The target is a bacterial BrnT family toxin.

Target sequence: MARHENIIWDPIKAQSNVQKHGVTFEDARQMLLDPHGDELHLEIPDLTHSETEERWITIGPHPYQYARLLYVVWTEVIDNTTRIISARRATAQEIKAYVESFG

Starting antibody Fv, numbered sequentially along each chain: VH: QVQLQQPGAELVKPGASVKLSCKASGYTFPKHSINWVKQRPGQGLEWIGNILSIYDIINYNEKFKRKATLTVDTSSSTAYMQLSSLTSDDSAVYYCVRRPKLSYDTAYWGQGTLVTVSA VL: DIVMTQAAPSVSVTPGESVSISCRSSKSLDDFIGGLNFYWFLQRPGQSPQLLIYRISDRASGVPDRFSGSGSGTAFTLRISRVEAEDVGVYYCLQTADLSSTFGAGTKLELK

This is the structural model for those sequences.
């Protein structure tokens, strides 16, 4: 399945995301396109915002600093088109959950 | 298909060490944790520890930190547990287990290795 | 260390009736993923354990729908409806939070 076939974002939100979190949406895009994502991503629905739009969270390795985990919130706009909403580093609690998700 | 293969039995003397093997097949070995579980005859299950080799993460039950050492050989897709300073309390079945990830998965148990510590 | 308590060491049930098995944790197992850290296993006599339920309520492949799991926080329940002879064995809960794991002591299911 060609998920994330197209990845888009609001440039103003991308700039504010760097200011707030120090993470670029381009790095988030590269993480989502990781060819090993099927095995390395923890992907869950975003329950805090799913009532009005379907949002998803993907936690996985930073594309260039593979020991660092990113926490990327995104939504599907149309078939296989992904809009990045926010991106940040995973918290310590989220890193623990990510490691635990490997069984 | 996923399999975890363990030798059926090990007979060892008190005070010695034994290294138990768990050979994995049918999946990408470093990307799943291997857990080790002890069961003495007629008793319950005890978690010993786990190893996630893709990130070099090893966790131990405090009770077993000085008894068990977990390692892997990724080239042979084999997990190992060494038990040291064996006593009769170490006589048990030892299982290796791959627990499920979040999607369309189940747990895979080895058949267990019966370790018998006898003089 | 999280302690897992299965208060009943055994339960007896008439074939065809229902039974519930309880498990409590000493610390909340709530997580932002939803149920990541709680499992039920069955060990039938003479066999390796098998997974029944993961994520609190998700049945493992091949497990009949008469097995259901529920719970949150510190209290968890496995319900078995229409109990059959093949359900005899020891039921274990397992927590996997904080990069650690703890089994309950087990609850043996027996037929009356």

All structures and outcomes here come from computational predictions of the binding interface, not from measurements.

## Trial 1: Light-chain I33L/N37H

In CDR-L1, Ile33 rests against target Leu42 and Ile44, while Asn37 only grazes target Glu100. What happens when they become leucine and histidine?

Result: Predicted affinity is about the same, and the starting design remains the baseline. Leu33 trades target Leu42 for Ala97, and His37 hydrogen-bonds to Glu100. Light-chain Leu36, however, loses target Ala97 and Ser101, so the gains and losses may cancel.

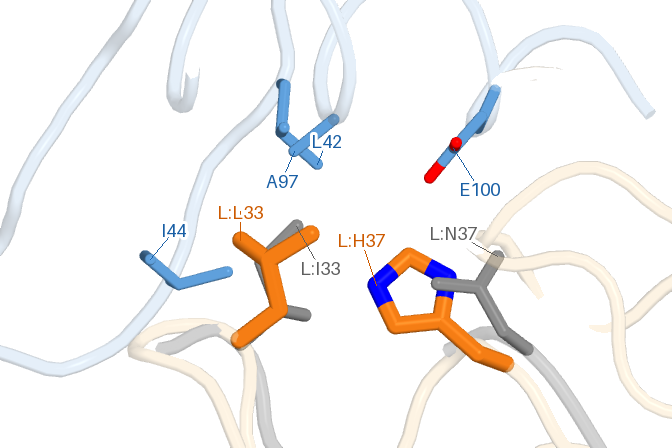
Light-chain I33L/N37H, with old side chains in gray, new ones in orange, and target Leu42, Ile44, Ala97 and Glu100 in blue. The close-ups each come from a single predicted structure, whose polar contacts are dashed; the text goes by what most predictions agree on, which may be fewer bonds.

## Trial 2: Heavy-chain I57K

Ile57 in CDR-H2 makes a nonpolar contact with target Val99. How does a flexible, positively charged lysine fare here?

Result: It ranks worse than the baseline. Lys57 finds no lasting partner, and nearby heavy-chain Tyr55 loses its hydrogen bond to target Tyr98. A charged side chain is probably a poor match for the hydrocarbon surface of valine.

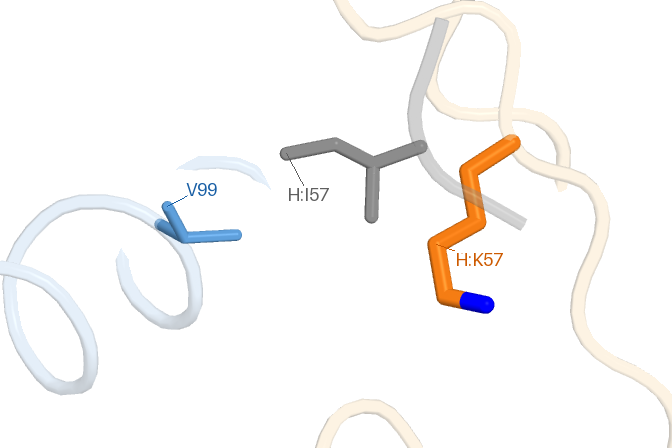
Heavy-chain I57K with target Val99.

## Trial 3: Heavy-chain I57W

Tryptophan offers much more nonpolar surface than isoleucine. What does it do in place of Ile57, against target Val99?

Result: The variant is expected to be a weaker binder. Trp57 reaches both target Tyr98 and Val99, but light-chain Leu99 loses its contact with target Lys96 and its backbone hydrogen bond to Glu100. The bulky ring may shift the fit at a cost elsewhere.

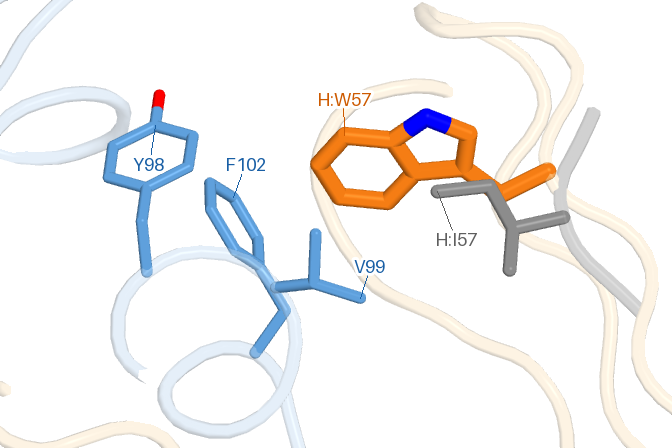
Heavy-chain I57W with target Tyr98, Val99 and Phe102.

## Trial 4: Light-chain L99A

Leu99 in CDR-L3 lies against target Lys96, Val99 and Glu100, and its backbone hydrogen-bonds to Glu100. What follows from trimming it to alanine?

Result: Predicted affinity is far lower, and no reliable bound arrangement emerges. Alanine has the same backbone groups, so the likely cause is the missing leucine side chain and its packing along the target helix.

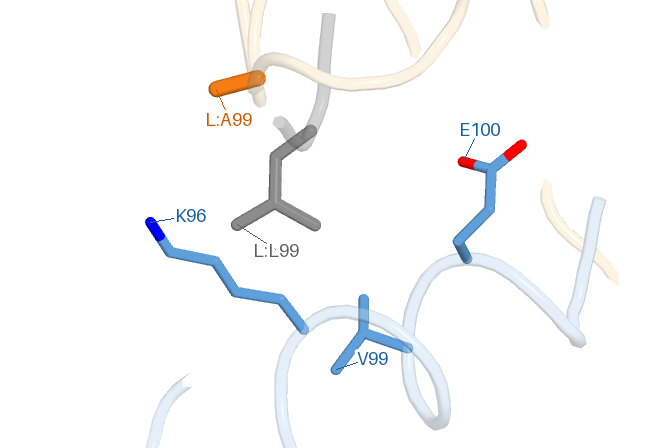
Light-chain L99A with target Lys96, Val99 and Glu100.

## Trial 5: Heavy-chain N50Q/light-chain D98I

Asn50 in CDR-H2 brushes target Gly103, and Asp98 in CDR-L3 hydrogen-bonds through its backbone to target Glu100. What if the amide grows longer and the acid becomes a branched hydrocarbon?

Result: The pair ranks far worse. The antibody cannot be placed on the target with confidence, so there are no new contacts to interpret, and either mutation or both could be responsible.

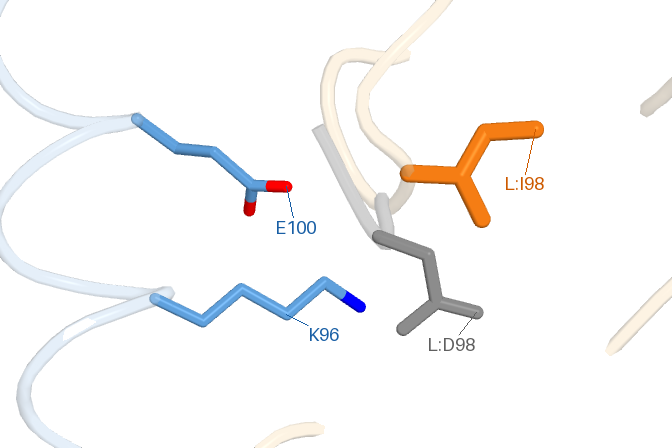
Light-chain D98I with target Lys96 and Glu100.

## Trial 6: Heavy-chain I57Y/P100I

Ile57 touches target Val99, while Pro100 in CDR-H3 sits at the edge of target Ser101 and Gly103. How do tyrosine and isoleucine compare in their places?

Result: The predicted effect is strongly negative, and the binding geometry is uncertain. A ring may fit poorly at position 57, or removing proline may loosen CDR-H3, but this trial cannot separate the two.

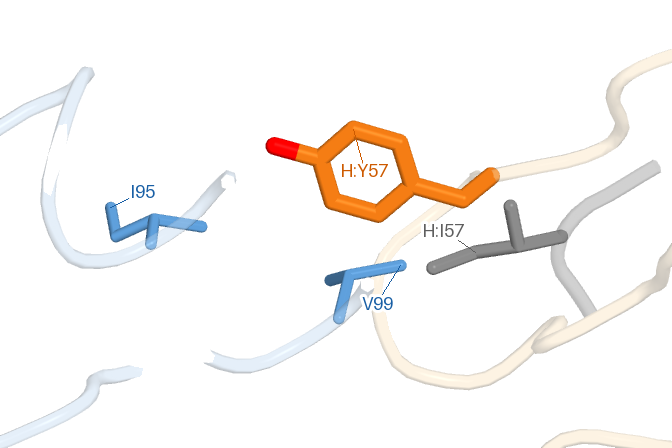
Heavy-chain I57Y with target Ile95 and Val99.

## Trial 7: Heavy-chain K31H

Lys31 in CDR-H1 lies against target Glu39 and forms a salt bridge with it. What comes of exchanging its charged chain for a histidine ring?

Result: Predicted affinity is higher, and K31H joins the baseline. His31 hydrogen-bonds to target Glu39 and also contacts His36 and Leu40. Heavy-chain His32 gains its own hydrogen bond to Glu39, and heavy-chain Ile54 meets target Leu40 and Tyr66. A ring that both packs and hydrogen-bonds seems to suit this mixed surface better than lysine does.

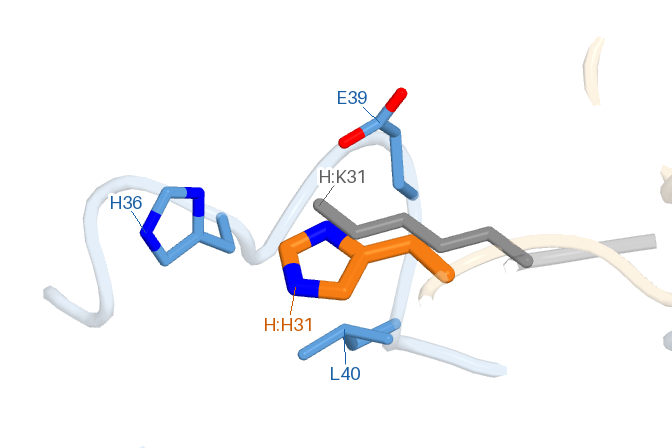
Heavy-chain K31H with target His36, Glu39 and Leu40.

## Trial 8: Heavy-chain S33I/light-chain F32V

Ser33 in CDR-H1 hydrogen-bonds to the backbone of target Phe102 and Gly103. Phe32 in CDR-L1 covers target Ile44, Glu94 and Ala97. What happens when both become branched aliphatic residues?

Result: The pair outperforms the baseline in silico, and both mutations are carried forward. Heavy-chain Ile33 presses against target Phe102, while light-chain Val32 meets target Gln93 and Glu94. Burying Phe102 may outweigh the lost hydrogen bonds, although neither mutation is tested alone.

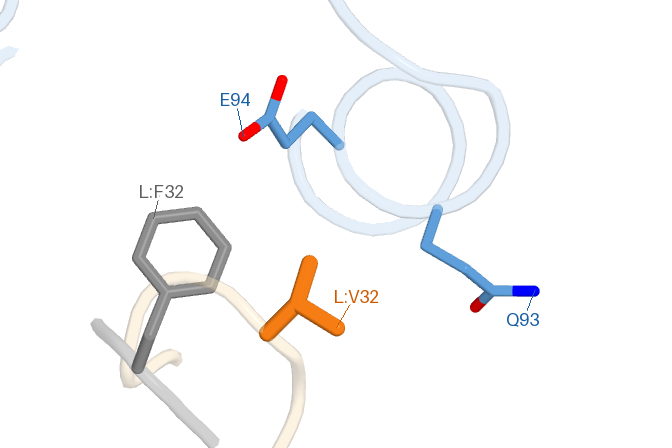
Light-chain F32V with target Gln93 and Glu94, with the previous binder overlaid on the new pose.

## Trial 9: Light-chain Y39D/D98E

Tyr39 in CDR-L1 just reaches target Gly103. Asp98 now forms a salt bridge with target Lys96 and keeps its backbone hydrogen bond to the similarly charged Glu100. What is the effect of adding one acid and lengthening another?

Result: The design underperforms in silico and is set aside. Asp39 makes no consistent contact. Glu98 retains the backbone bond and touches Lys96, but without the salt bridge. That loss, or the new negative charge near Gly103, could explain the decline.

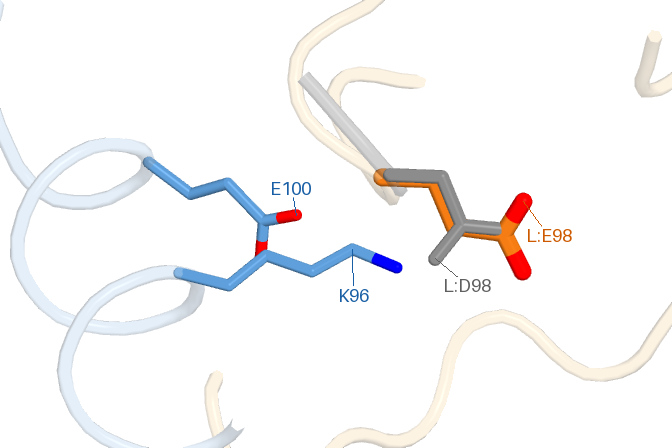
Light-chain D98E with target Lys96 and Glu100.

## Trial 10: Light-chain N37Q

Asn37 in CDR-L1 has only a glancing contact with target Glu100. Does it matter if its amide extends one carbon farther?

Result: The ranking is essentially unchanged, and the baseline keeps asparagine. Gln37 is just as marginal to Glu100, which suggests that neither amide contributes much.

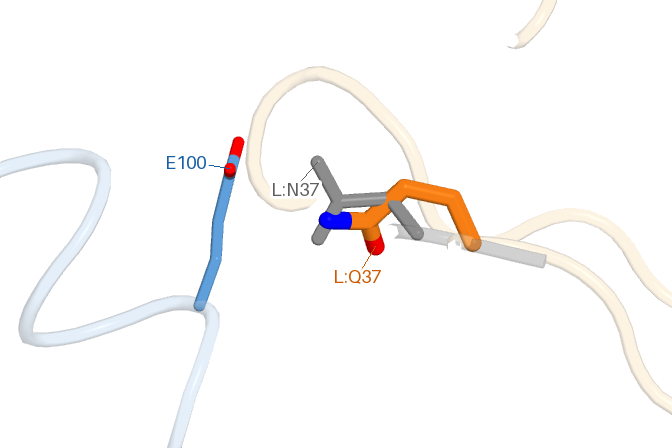
Light-chain N37Q with target Glu100.

## Trial 11: Heavy-chain N35D

Asn35 in CDR-H1 hydrogen-bonds to the backbone of Gly103, the last residue of the target sequence. How does aspartate, similar in shape but negatively charged, compare?

Result: This variant is expected to be a much weaker binder. Asp35 has no stable target contact, and a new hydrogen bond from light-chain Thr96 to Gly103 does not make up for it. Aspartate lacks the amide's hydrogen-bond donor and may also be repelled by the target's terminal carboxylate.

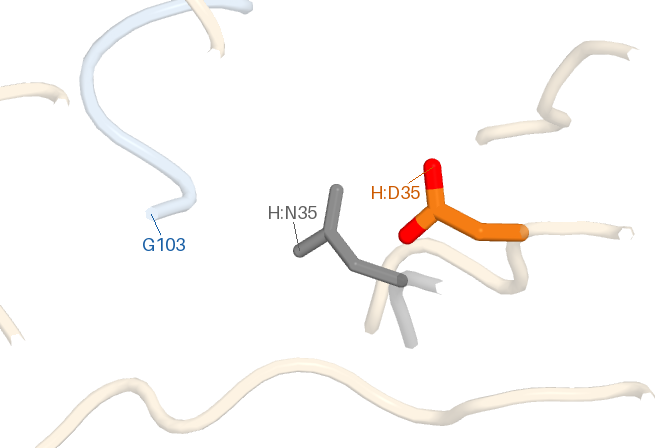
Heavy-chain N35D with target Gly103.

## Trial 12: Heavy-chain Y55N

Tyr55 in CDR-H2 both leans on target Tyr98 and hydrogen-bonds to it. What happens with asparagine, which is smaller but can also form hydrogen bonds?

Result: The mutation ranks far worse, leaving no dependable model of the complex. Asparagine probably lacks both the reach and the broad packing surface that the tyrosine ring supplies.

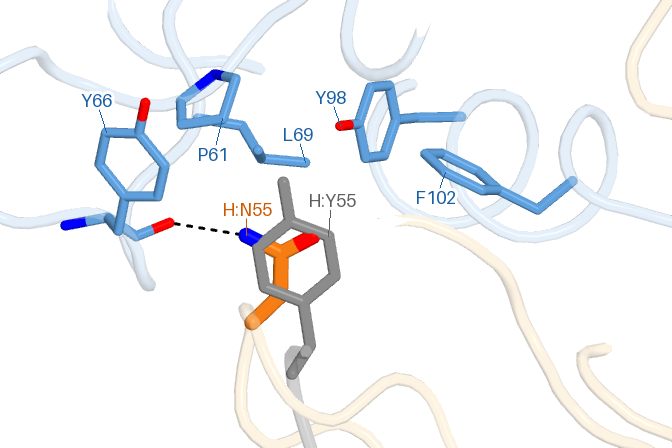
Heavy-chain Y55N with target Pro61, Tyr66, Leu69, Tyr98 and Phe102.

## Trial 13: Heavy-chain I57T

Ile57 still contacts target Val99. How does threonine fare, with the same branching, a shorter reach and a hydroxyl group?

Result: Predicted affinity is much lower, so isoleucine stays. Thr57 scarcely reaches Val99. Together with the lysine and tryptophan trials, this suggests that the position prefers a medium-sized nonpolar side chain, although the contacts alone do not explain so large a drop.

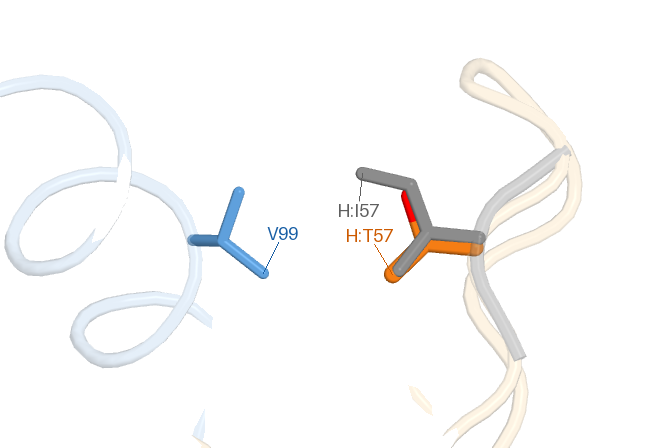
Heavy-chain I57T with target Val99.

## Trial 14: Light-chain I33F

In the current baseline, Ile33 of CDR-L1 touches target Leu42, Ile44, Ile59 and Ala97. What does a larger, aromatic phenylalanine do there?

Result: The predicted effect is positive, and I33F enters the baseline. Phe33 keeps all those partners and adds target Tyr71 and Glu94. The ring appears to fill the largely hydrophobic space between the target's strands and helix more completely than isoleucine, or the leucine of trial 1.

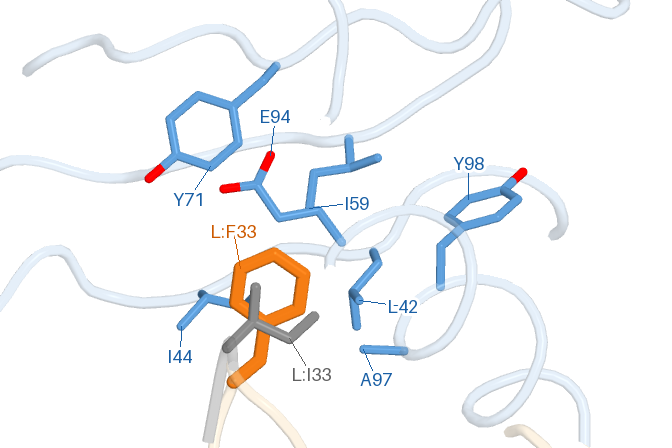
Light-chain I33F with target Leu42, Ile44, Ile59, Tyr71, Glu94, Ala97 and Tyr98.

## Trial 15: Heavy-chain R99L/light-chain A97F

Arg99 in CDR-H3 rests against target Gly103, and Ala97 in CDR-L3 skims target Glu100. What if both positions become more hydrophobic?

Result: The pair ranks worse, and the baseline stands. Heavy-chain Leu99 still meets Gly103, and light-chain Phe97 adds no real contact with Glu100. Heavy-chain Tyr55 loses target Tyr66, while heavy-chain Lys101 moves its hydrogen bond from the backbone of target Glu39 to that of His41. Removing a positive charge near the target's terminus may hurt, as may the added bulk.

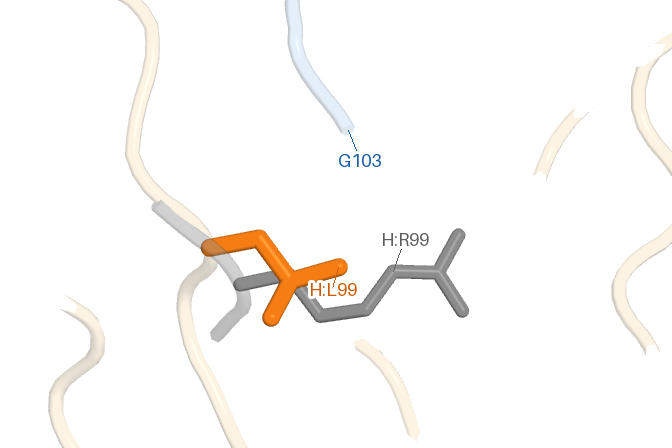
Heavy-chain R99L with target Gly103.

## The final design

The best design carries heavy-chain K31H/S33I and light-chain F32V/I33F. It is expected to be a much stronger binder than the starting antibody, and its interface is predicted with confidence.

Final sequence: VH: QVQLQQPGAELVKPGASVKLSCKASGYTFPHHIINWVKQRPGQGLEWIGNILSIYDIINYNEKFKRKATLTVDTSSSTAYMQLSSLTSDDSAVYYCVRRPKLSYDTAYWGQGTLVTVSA VL: DIVMTQAAPSVSVTPGESVSISCRSSKSLDDVFGGLNFYWFLQRPGQSPQLLIYRISDRASGVPDRFSGSGSGTAFTLRISRVEAEDVGVYYCLQTADLSSTFGAGTKLELK

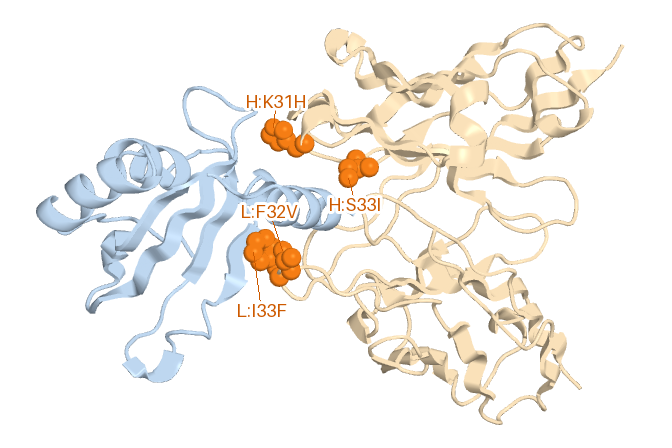
The final complex, with the target in pale blue, the binder in pale orange, and side chains that differ from the start as orange spheres.

## What this target wants from a binder

The predictions favor well-fitted nonpolar side chains along the target's last helix and the neighboring strands. Aromatic rings suit light-chain position 33, over target Leu42, Ile44, Ile59 and Tyr71, and heavy-chain position 55, where tyrosine packs against and hydrogen-bonds to target Tyr98. Light-chain Leu99 covers target Lys96 and Val99. Isoleucine is preferred to every replacement tried at heavy-chain position 57, though it is not a prominent contact in the final model. Heavy-chain Ile33, against target Phe102, and light-chain Val32 are favored as a pair.

At the polar sites, the models prefer histidine at heavy-chain position 31, beside target Glu39 and Leu40, and a neutral hydrogen-bond donor at heavy-chain position 35, facing target Gly103. They also support keeping light-chain Asp98 and heavy-chain Arg99, though only through paired mutations.

The predictions argue against shrinking heavy-chain Tyr55 or light-chain Leu99, placing an acid near target Gly103, and making heavy-chain position 57 polar, charged or bulky. Extra size appears to help where it extends existing packing without displacing contacts elsewhere.